Side-chain edits to a nanobody against an XRE family regulator

The binder covers a mostly helical surface of an XRE family transcriptional regulator from Micrococcales, where charged side chains surround a small nonpolar patch.

Target: MDHINTKQISDKVASAIARNDRSLASVAEAVGIPKTTFNRKINGRTDFYMGELIAIAVALGVGLDEFVPDNVPMHVRAAA

Starting nanobody: QVQLVESGGGSVQAGGSLRLSCAASGQTSSIRVIGWFRQAPGKEREGVAALFWSIGDPYYADSVKGRFTVSLDNAKNTVYLQMNSLKPEDTALYYCAAALNIHDNLTSVAAYDYWGQGTQVTVSA

Computed backbone of the complex, before any changes:
């Protein structure tokens, strides 16, 4: 189940990037993650660190809750 | 291996609606994105919508925003494309496609690994 949970967070990140009309490359550059590493994380091969998710949220101008899967309880999503 | 079968195409008058279905089978847990494409005679195949498989988030090309809606029925492994306010310009062969990896351009043919055979949509004036 680890890969499904990793995929859900990665898909939320990818969806947010697309919705904000950014490229994967431009976001990776903005947050200081090498392009190859960013692509591995987006494709669920490795996890994003919390610091990376925060940096991505800042770069996109969105709340961190955008990256939390929809099946997570409301109180956890709101605190993010 | 992923197999995709489209259905729901047909003929409607301008202003009408159709719902297309894309039934996925095989290794569906490997799917990251389902894309909808269309190809009119003499034109290039163009991406119109996409859906992130595990989370259900949609993406739309500007030409169809507000008119088309994409959704997923997890129980049936089926993605729907609801097309409203149809125009003659929407006449095309519609394909669904599956991507096993996420790419920058969700409307690019190159981003997708598996394709259905297509279903015809014809919109008359």
């Amino acid at each position: 189940m680890d890969h499904i949970n990793t995929k859900q967070i990665s898909d939320k990140v990818a969806s947010a990037i697309a919705r904000n009309d950014r490229s994967l490359a431009s976001v990776a550059e903005a947050v200081g993650i090498p392009k190859t590493t960013f692509n591995r994380k987006i494709n669920g091969r490795t996890d994003f660190y919390m610091g990376e998710l925060i940096a991505i949220a800042v770069a996109l101008g969105v709340g961190l809750d955008e990256f939390v899967p929809d099946n997570v309880p409301m109180h956890v999503r709101a605190a993010a | 291996q992923v197999q995709l079968v489209e259905s729901g195409g047909g003929s409607v008058q301008a202003g009408g609606s159709l719902r297309l279905s894309c039934a996925a089978s095989g290794q569906t847990s490997s799917i990251r994105v389902i894309g909808w494409f269309r190809q009119a005679p003499g034109k290039e195949r163009e991406g119109v919508a996409a859906l992130f498989w595990s989370i259900g988030d949609p993406y739309y090309a500007d030409s169809v925003k507000g008119r088309f809606t994409v959704s997923l029925d997890n129980a049936k492994n089926t993605v729907y494309l609801q097309m409203n306010s149809l125009k003659p310009e929407d006449t095309a062969l519609y394909y669904c496609a599956a991507a096993l990896n996420i790419h920058d351009n969700l409307t690019s043919v190159a981003a997708y690994d598996y394709w259905g055979q297509g279903t015809q949509v014809t919109v008359s004036a």

Numbering is sequential along each chain, not by an antibody scheme. Read every effect on binding as a prediction, since structures and outcomes alike are computed rather than measured.

Initially, the binder's R32 in CDR1 pairs with target D11. In CDR2, F52, I55 and Y59 lie along the target helix bearing K12, A14, S15 and A18, while D57 pairs with target K12 and R19. CDR3 reaches target L24, I42 and N43. Each variant edits the baseline, the best design so far.

1. F52H/N101E is far less likely to bind, by the model, than the start. Binder F52 had rested on target A14 and S15, and N101 against target N43. With a polar ring and a new charge in their places, no reliable binding arrangement emerges, and either edit could be responsible.

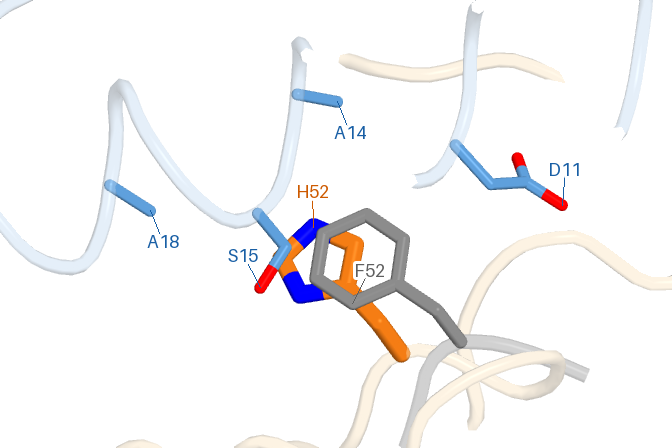
F52H near target D11, A14, S15 and A18, with the old side chain gray, the new one orange and target residues blue. In every panel, a dashed line is a polar contact in that particular model; the text counts only contacts that most of the models share.

2. S54R/N101D is predicted to boost binding. Binder R54 replaces serine's hydrogen bond to target D11 with a salt bridge and close packing. D101 stays against target N43 and adds a salt bridge to target R45. Both edits complement a nearby charge, which plausibly explains the gain, and both enter the baseline.

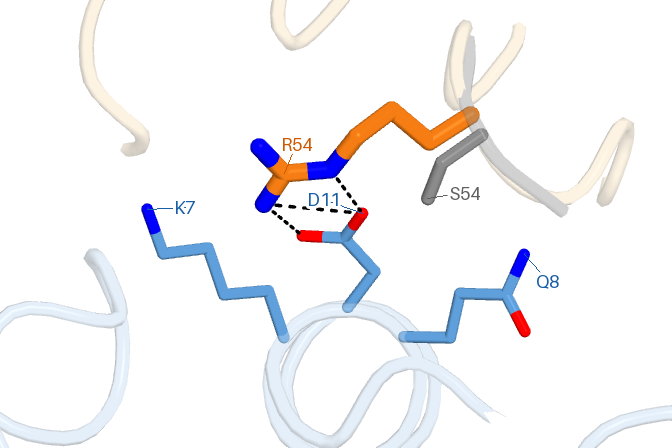
S54R near target K7, Q8 and D11.

3. Y59F/L106P is expected to hurt. Without its hydroxyl, the binder's ring at 59 still meets target A18 and also reaches R19. In CDR3, proline sits against target A18, which leucine only grazed. These added contacts leave the loss unexplained, though proline may constrain the loop.

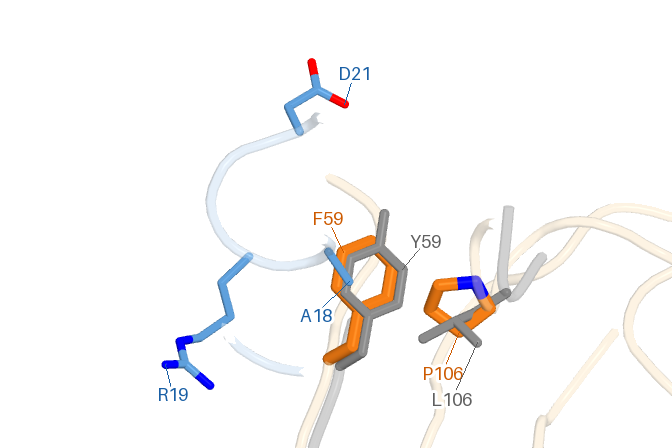
Y59F and L106P near target A18, R19 and D21.

4. Y59S/L106I underperforms badly in silico. Binder I106 settles against target A18, but the small S59 nearly loses it. Elsewhere, binder R32 lets go of target N43, and binder D62 comes near the like-charged target D21. Removing the ring may unsettle the wider interface.

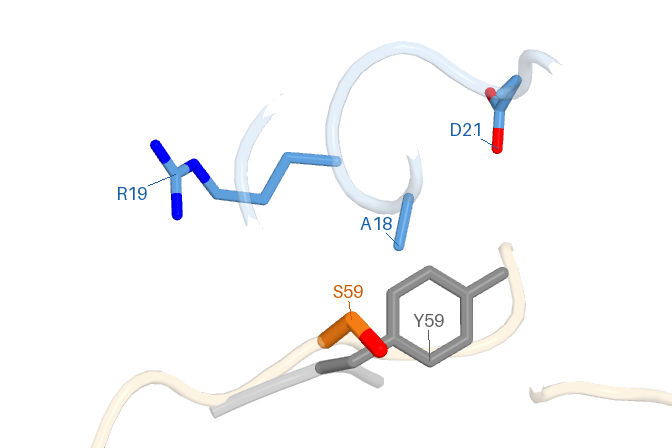
Y59S near target A18, R19 and D21.

5. Y59Q/L106M is predicted to diminish binding sharply. Binder Q59 only brushes target S15, A18 and R19, and M106 makes no lasting contact. These flexible side chains seem to cover A18 poorly, and binder R54, I55 and I102 also lose some packing.

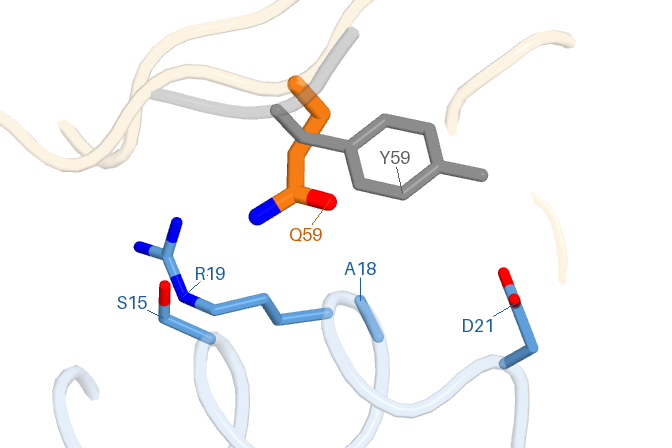
Y59Q near target S15, A18, R19 and D21.

6. R54H/I55F is predicted to be strongly deleterious. The model cannot place this binder with confidence. Mostly neutral histidine is a poor substitute for arginine beside target D11, and phenylalanine may crowd the space isoleucine filled against target Q8, D11 and K12.

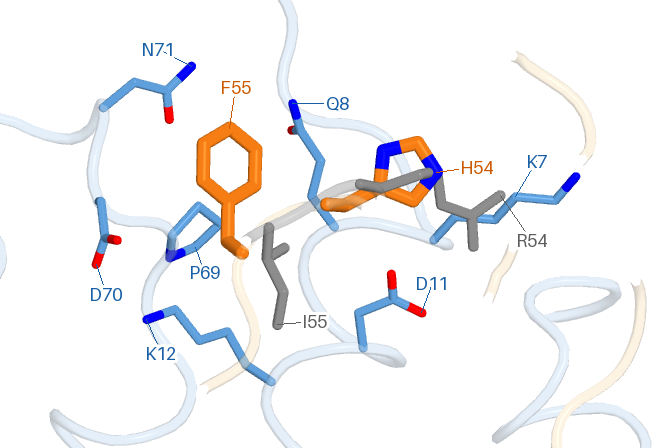
R54H and I55F near target K7, Q8, D11, K12, P69, D70 and N71.

7. R32H/R54Y is less likely to bind, by the model. Binder H32 still hydrogen-bonds to target N43, and both new rings touch target K7. However, neither replaces its arginine's salt bridge to target D11, which is the likely cost.

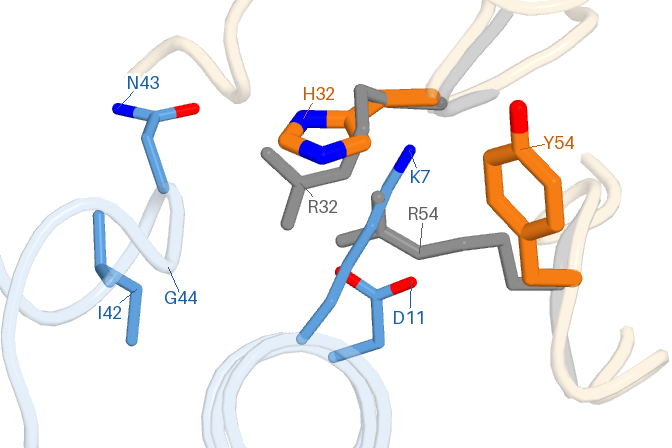
R32H and R54Y near target K7, D11, I42, N43 and G44.

8. R32K/H103N outperforms the baseline in silico. Binder K32 preserves the salt bridge to target D11 and the hydrogen bond to the I42 backbone, while trading target N43 for S10. In CDR3, where histidine merely skimmed target L24, N103 hydrogen-bonds to target N43. This redistribution of polar contacts may outweigh some lost CDR3 packing, and both edits are carried forward.

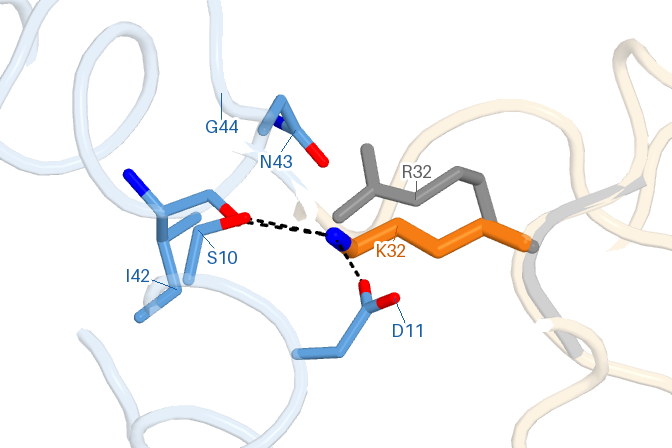
R32K near target S10, D11, I42, N43 and G44.

9. F52M/I102N is expected to hurt severely. No dependable complex is modelled. The binder gives up a rigid ring over target A14 and S15, and its nonpolar contact with target L24 passes to a polar amide. Either change could undermine the packing.

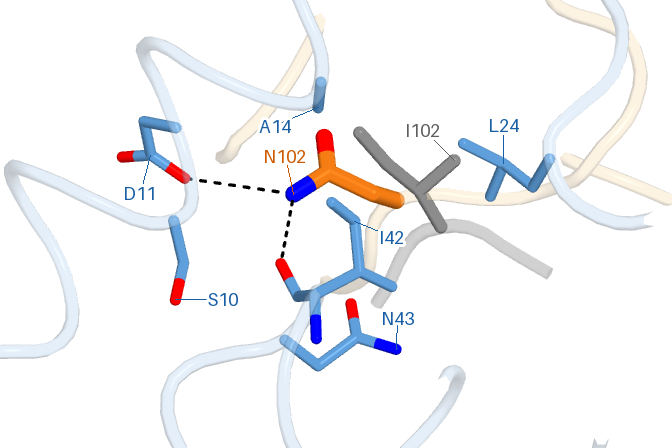
I102N near target S10, D11, A14, L24, I42 and N43.

10. With Y59W/L106F, predicted binding is greatly diminished. Both larger binder rings rest on target A18, as their predecessors do in the baseline, and CDR2 even gains packing on target Q8 and K12. The contacts offer no clear explanation.

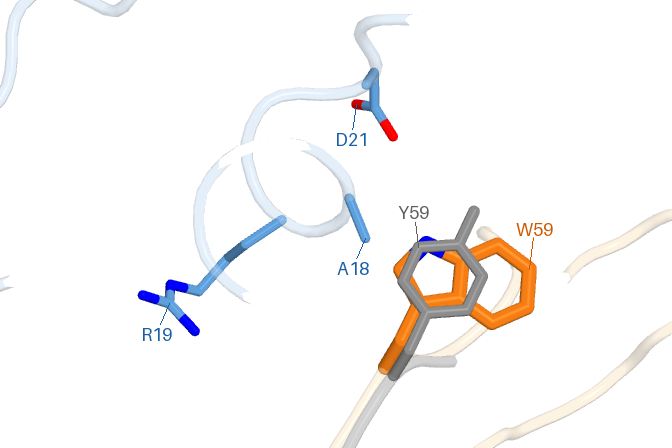
Y59W near target A18, R19 and D21.

11. K32Y/I102L is predicted to be neutral. Binder Y32 exchanges the salt bridge to target D11 for a hydrogen bond and lies against target D11, I42 and N43, perhaps making up for the missing charge. L102 reproduces isoleucine's contacts with target L24 and N43. The baseline stays unchanged.

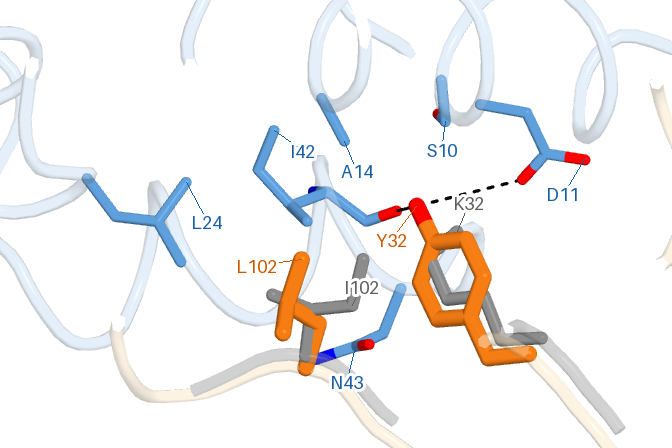
K32Y and I102L near target S10, D11, A14, L24, I42 and N43.

12. F52I/N103F falls far short of the baseline in silico. Its position on the target is uncertain. Branched isoleucine may not mimic the binder's flat ring over target A14 and S15, and phenylalanine cannot supply asparagine's side-chain hydrogen bond to target N43.

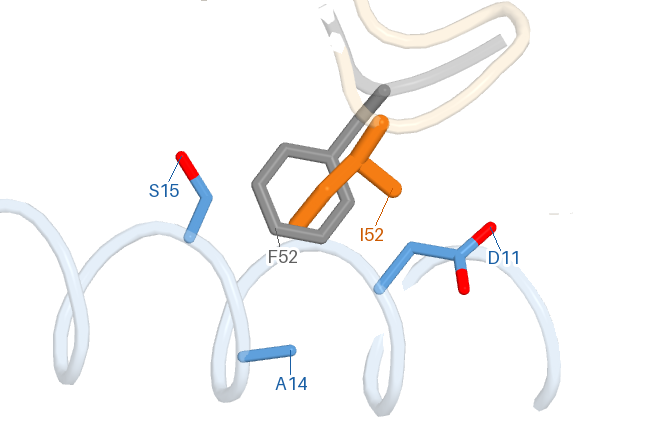
F52I near target D11, A14 and S15.

13. I55Y/D101N is much less likely to bind, by the model. Here too, no credible placement is found. A bulky ring replaces binder I55 against target D11 and K12, while restoring N101 removes the charge that paired with target R45. Their effects cannot be separated.

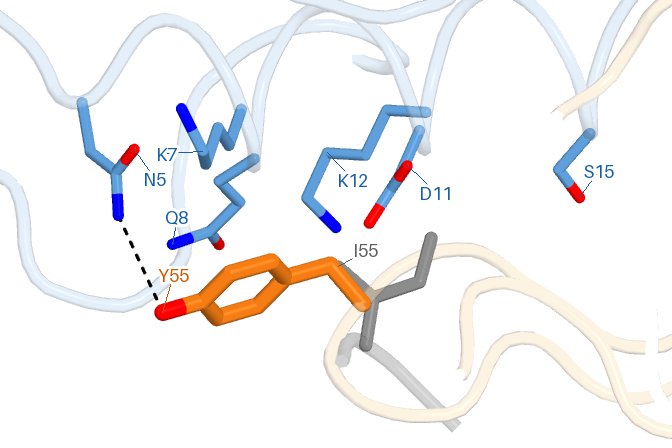
I55Y near target N5, K7, Q8, D11, K12 and S15.

14. I102L/N105W is predicted to be beneficial. Binder N105 had no stable contact, whereas tryptophan spreads across the target loop at D21, R22 and S23. L102 loses target L24 but keeps its backbone hydrogen bond to target N43. The newly covered loop is a plausible source of the gain, although W105 is not tested alone. Both edits join the baseline.

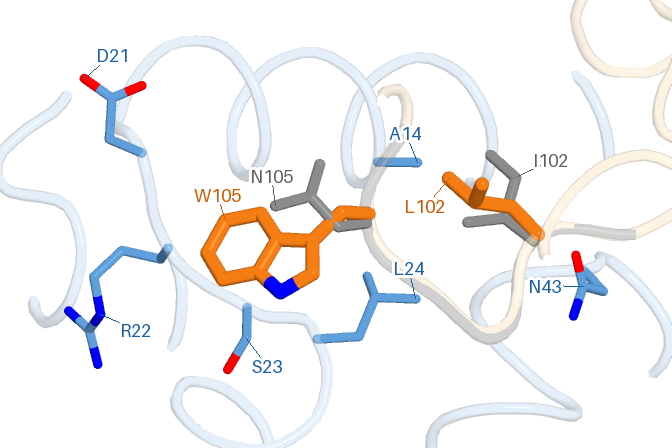
I102L and N105W near target A14, D21, R22, S23, L24 and N43.

15. Y59L/L102F is expected to hurt considerably. Binder L59 keeps target A18 and adds R19, while F102 gains packing on target D11, A14 and I42. Meanwhile, binder N103 loses its hydrogen bond to target N43, and W105 withdraws from target D21 and R22. The added ring may fit at the expense of its CDR3 neighbors.

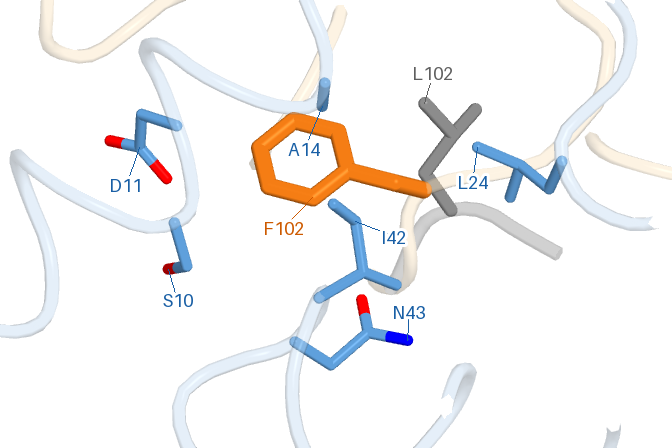
L102F near target S10, D11, A14, L24, I42 and N43.

16. N103L/D104Y underperforms in silico. Binder L103 leans on target N39 in place of hydrogen-bonding to N43, and Y104, like the aspartate before it, scarcely reaches target L24. The lost polar bond may matter more than the contacts gained by binder K32 and R54.

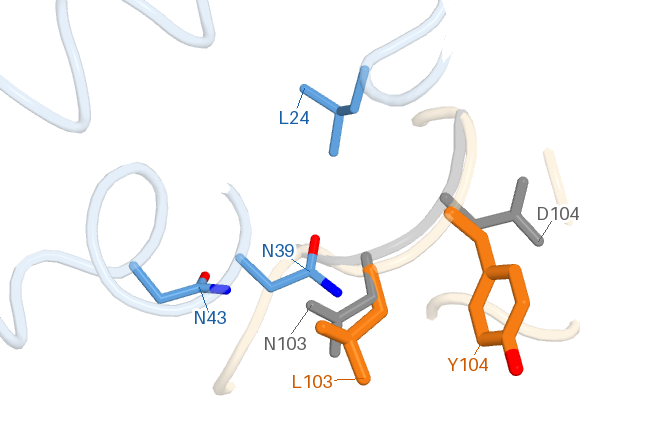
N103L and D104Y near target L24, N39 and N43.

17. Y59R/L102V is predicted to be highly deleterious. The model settles on no convincing complex. Arginine replaces the binder's ring on target A18 and could be repelled by nearby target R19. Valine shortens binder residue 102, whose backbone had bonded to target N43.

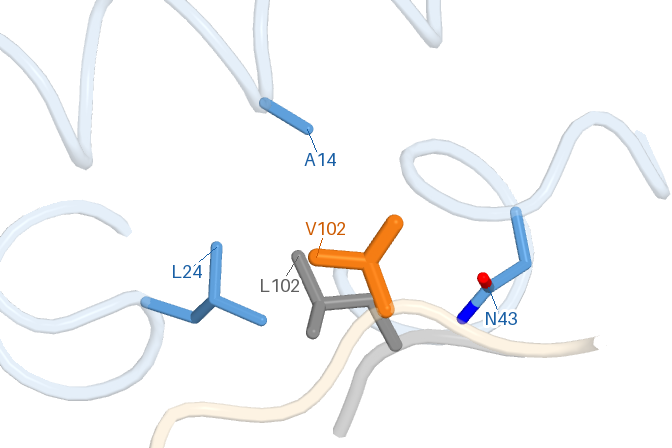
L102V near target A14, L24 and N43.

18. For D57N/L102Y, the model makes binding far less likely. Binder N57 retains the hydrogen bond to target S15 but forfeits the salt bridges to target K12 and R19. Y102 adds contacts with target D11 and A14, yet the binder shifts and its R54 no longer pairs with D11. Lost charge pairing probably contributes.

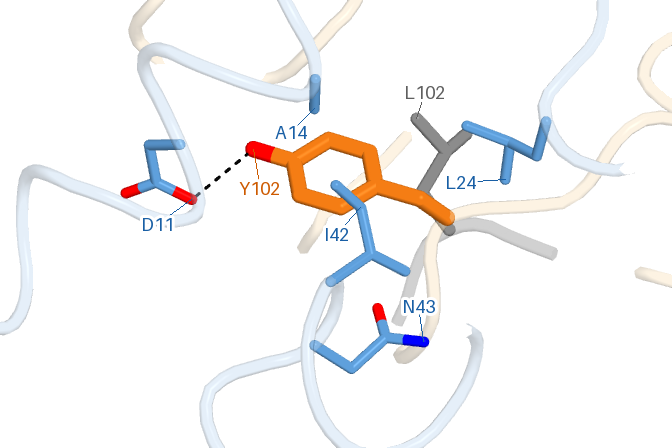
L102Y near target D11, A14, L24, I42 and N43.

19. K32Q/D57F is predicted to diminish binding substantially. Binder Q32 keeps only hydrogen bonds to target D11 and the I42 backbone. F57 lies against target S15 and R19 without aspartate's salt bridges or hydrogen bond. Since binder position 32 went uncharged without a net loss in variant 11, suspicion falls more on D57F, though this pair cannot prove it.

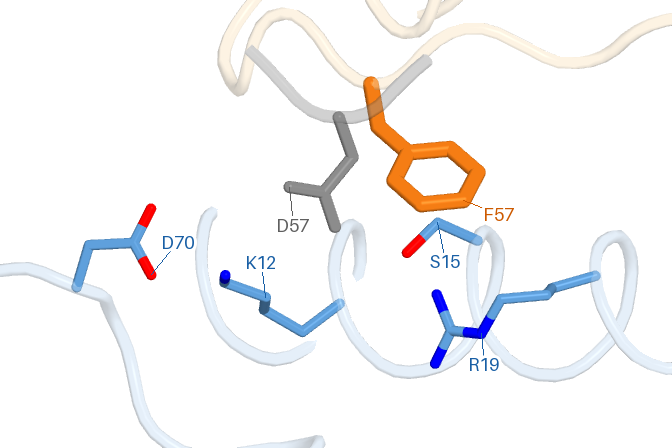
D57F near target K12, S15, R19 and D70.

The best design overall is variant 14, which carries R32K/S54R/N101D/I102L/H103N/N105W. It is predicted to be far more likely to bind than the start, with a confidently modelled interface.

Final nanobody: QVQLVESGGGSVQAGGSLRLSCAASGQTSSIKVIGWFRQAPGKEREGVAALFWRIGDPYYADSVKGRFTVSLDNAKNTVYLQMNSLKPEDTALYYCAAALDLNDWLTSVAAYDYWGQGTQVTVSA

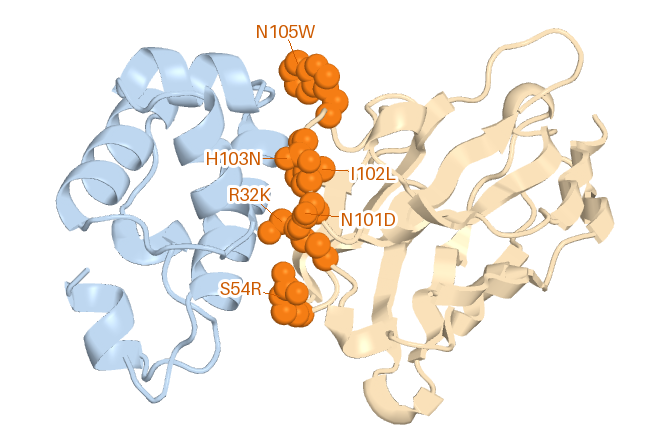
The final complex, with the target pale blue, the binder pale orange and side chains that differ from the start as orange spheres.

The predictions favor a binder that matches this target's charges: K32 and R54 toward target D11, D57 toward target K12 and R19, and D101 toward target R45. Binder position 32 can also take tyrosine, at least alongside L102. Around these pairs, the favored design uses a small amide at 103 to hydrogen-bond to target N43, a broad tryptophan at 105 over the target's D21–S23 loop, and an aliphatic residue at 102, where leucine and isoleucine both appear acceptable.

Along the target helix, the predictions favor keeping binder F52 over A14 and S15, I55 against D11 and K12, and Y59 and L106 on A18. Every variant altering these residues fares worse, although edits always come in pairs, so individual preferences remain inferences. The computed results argue against neutralizing binder positions 54, 57 or 101, placing rings at 55, 102 or 103, and pursuing extra packing at the cost of established polar contacts.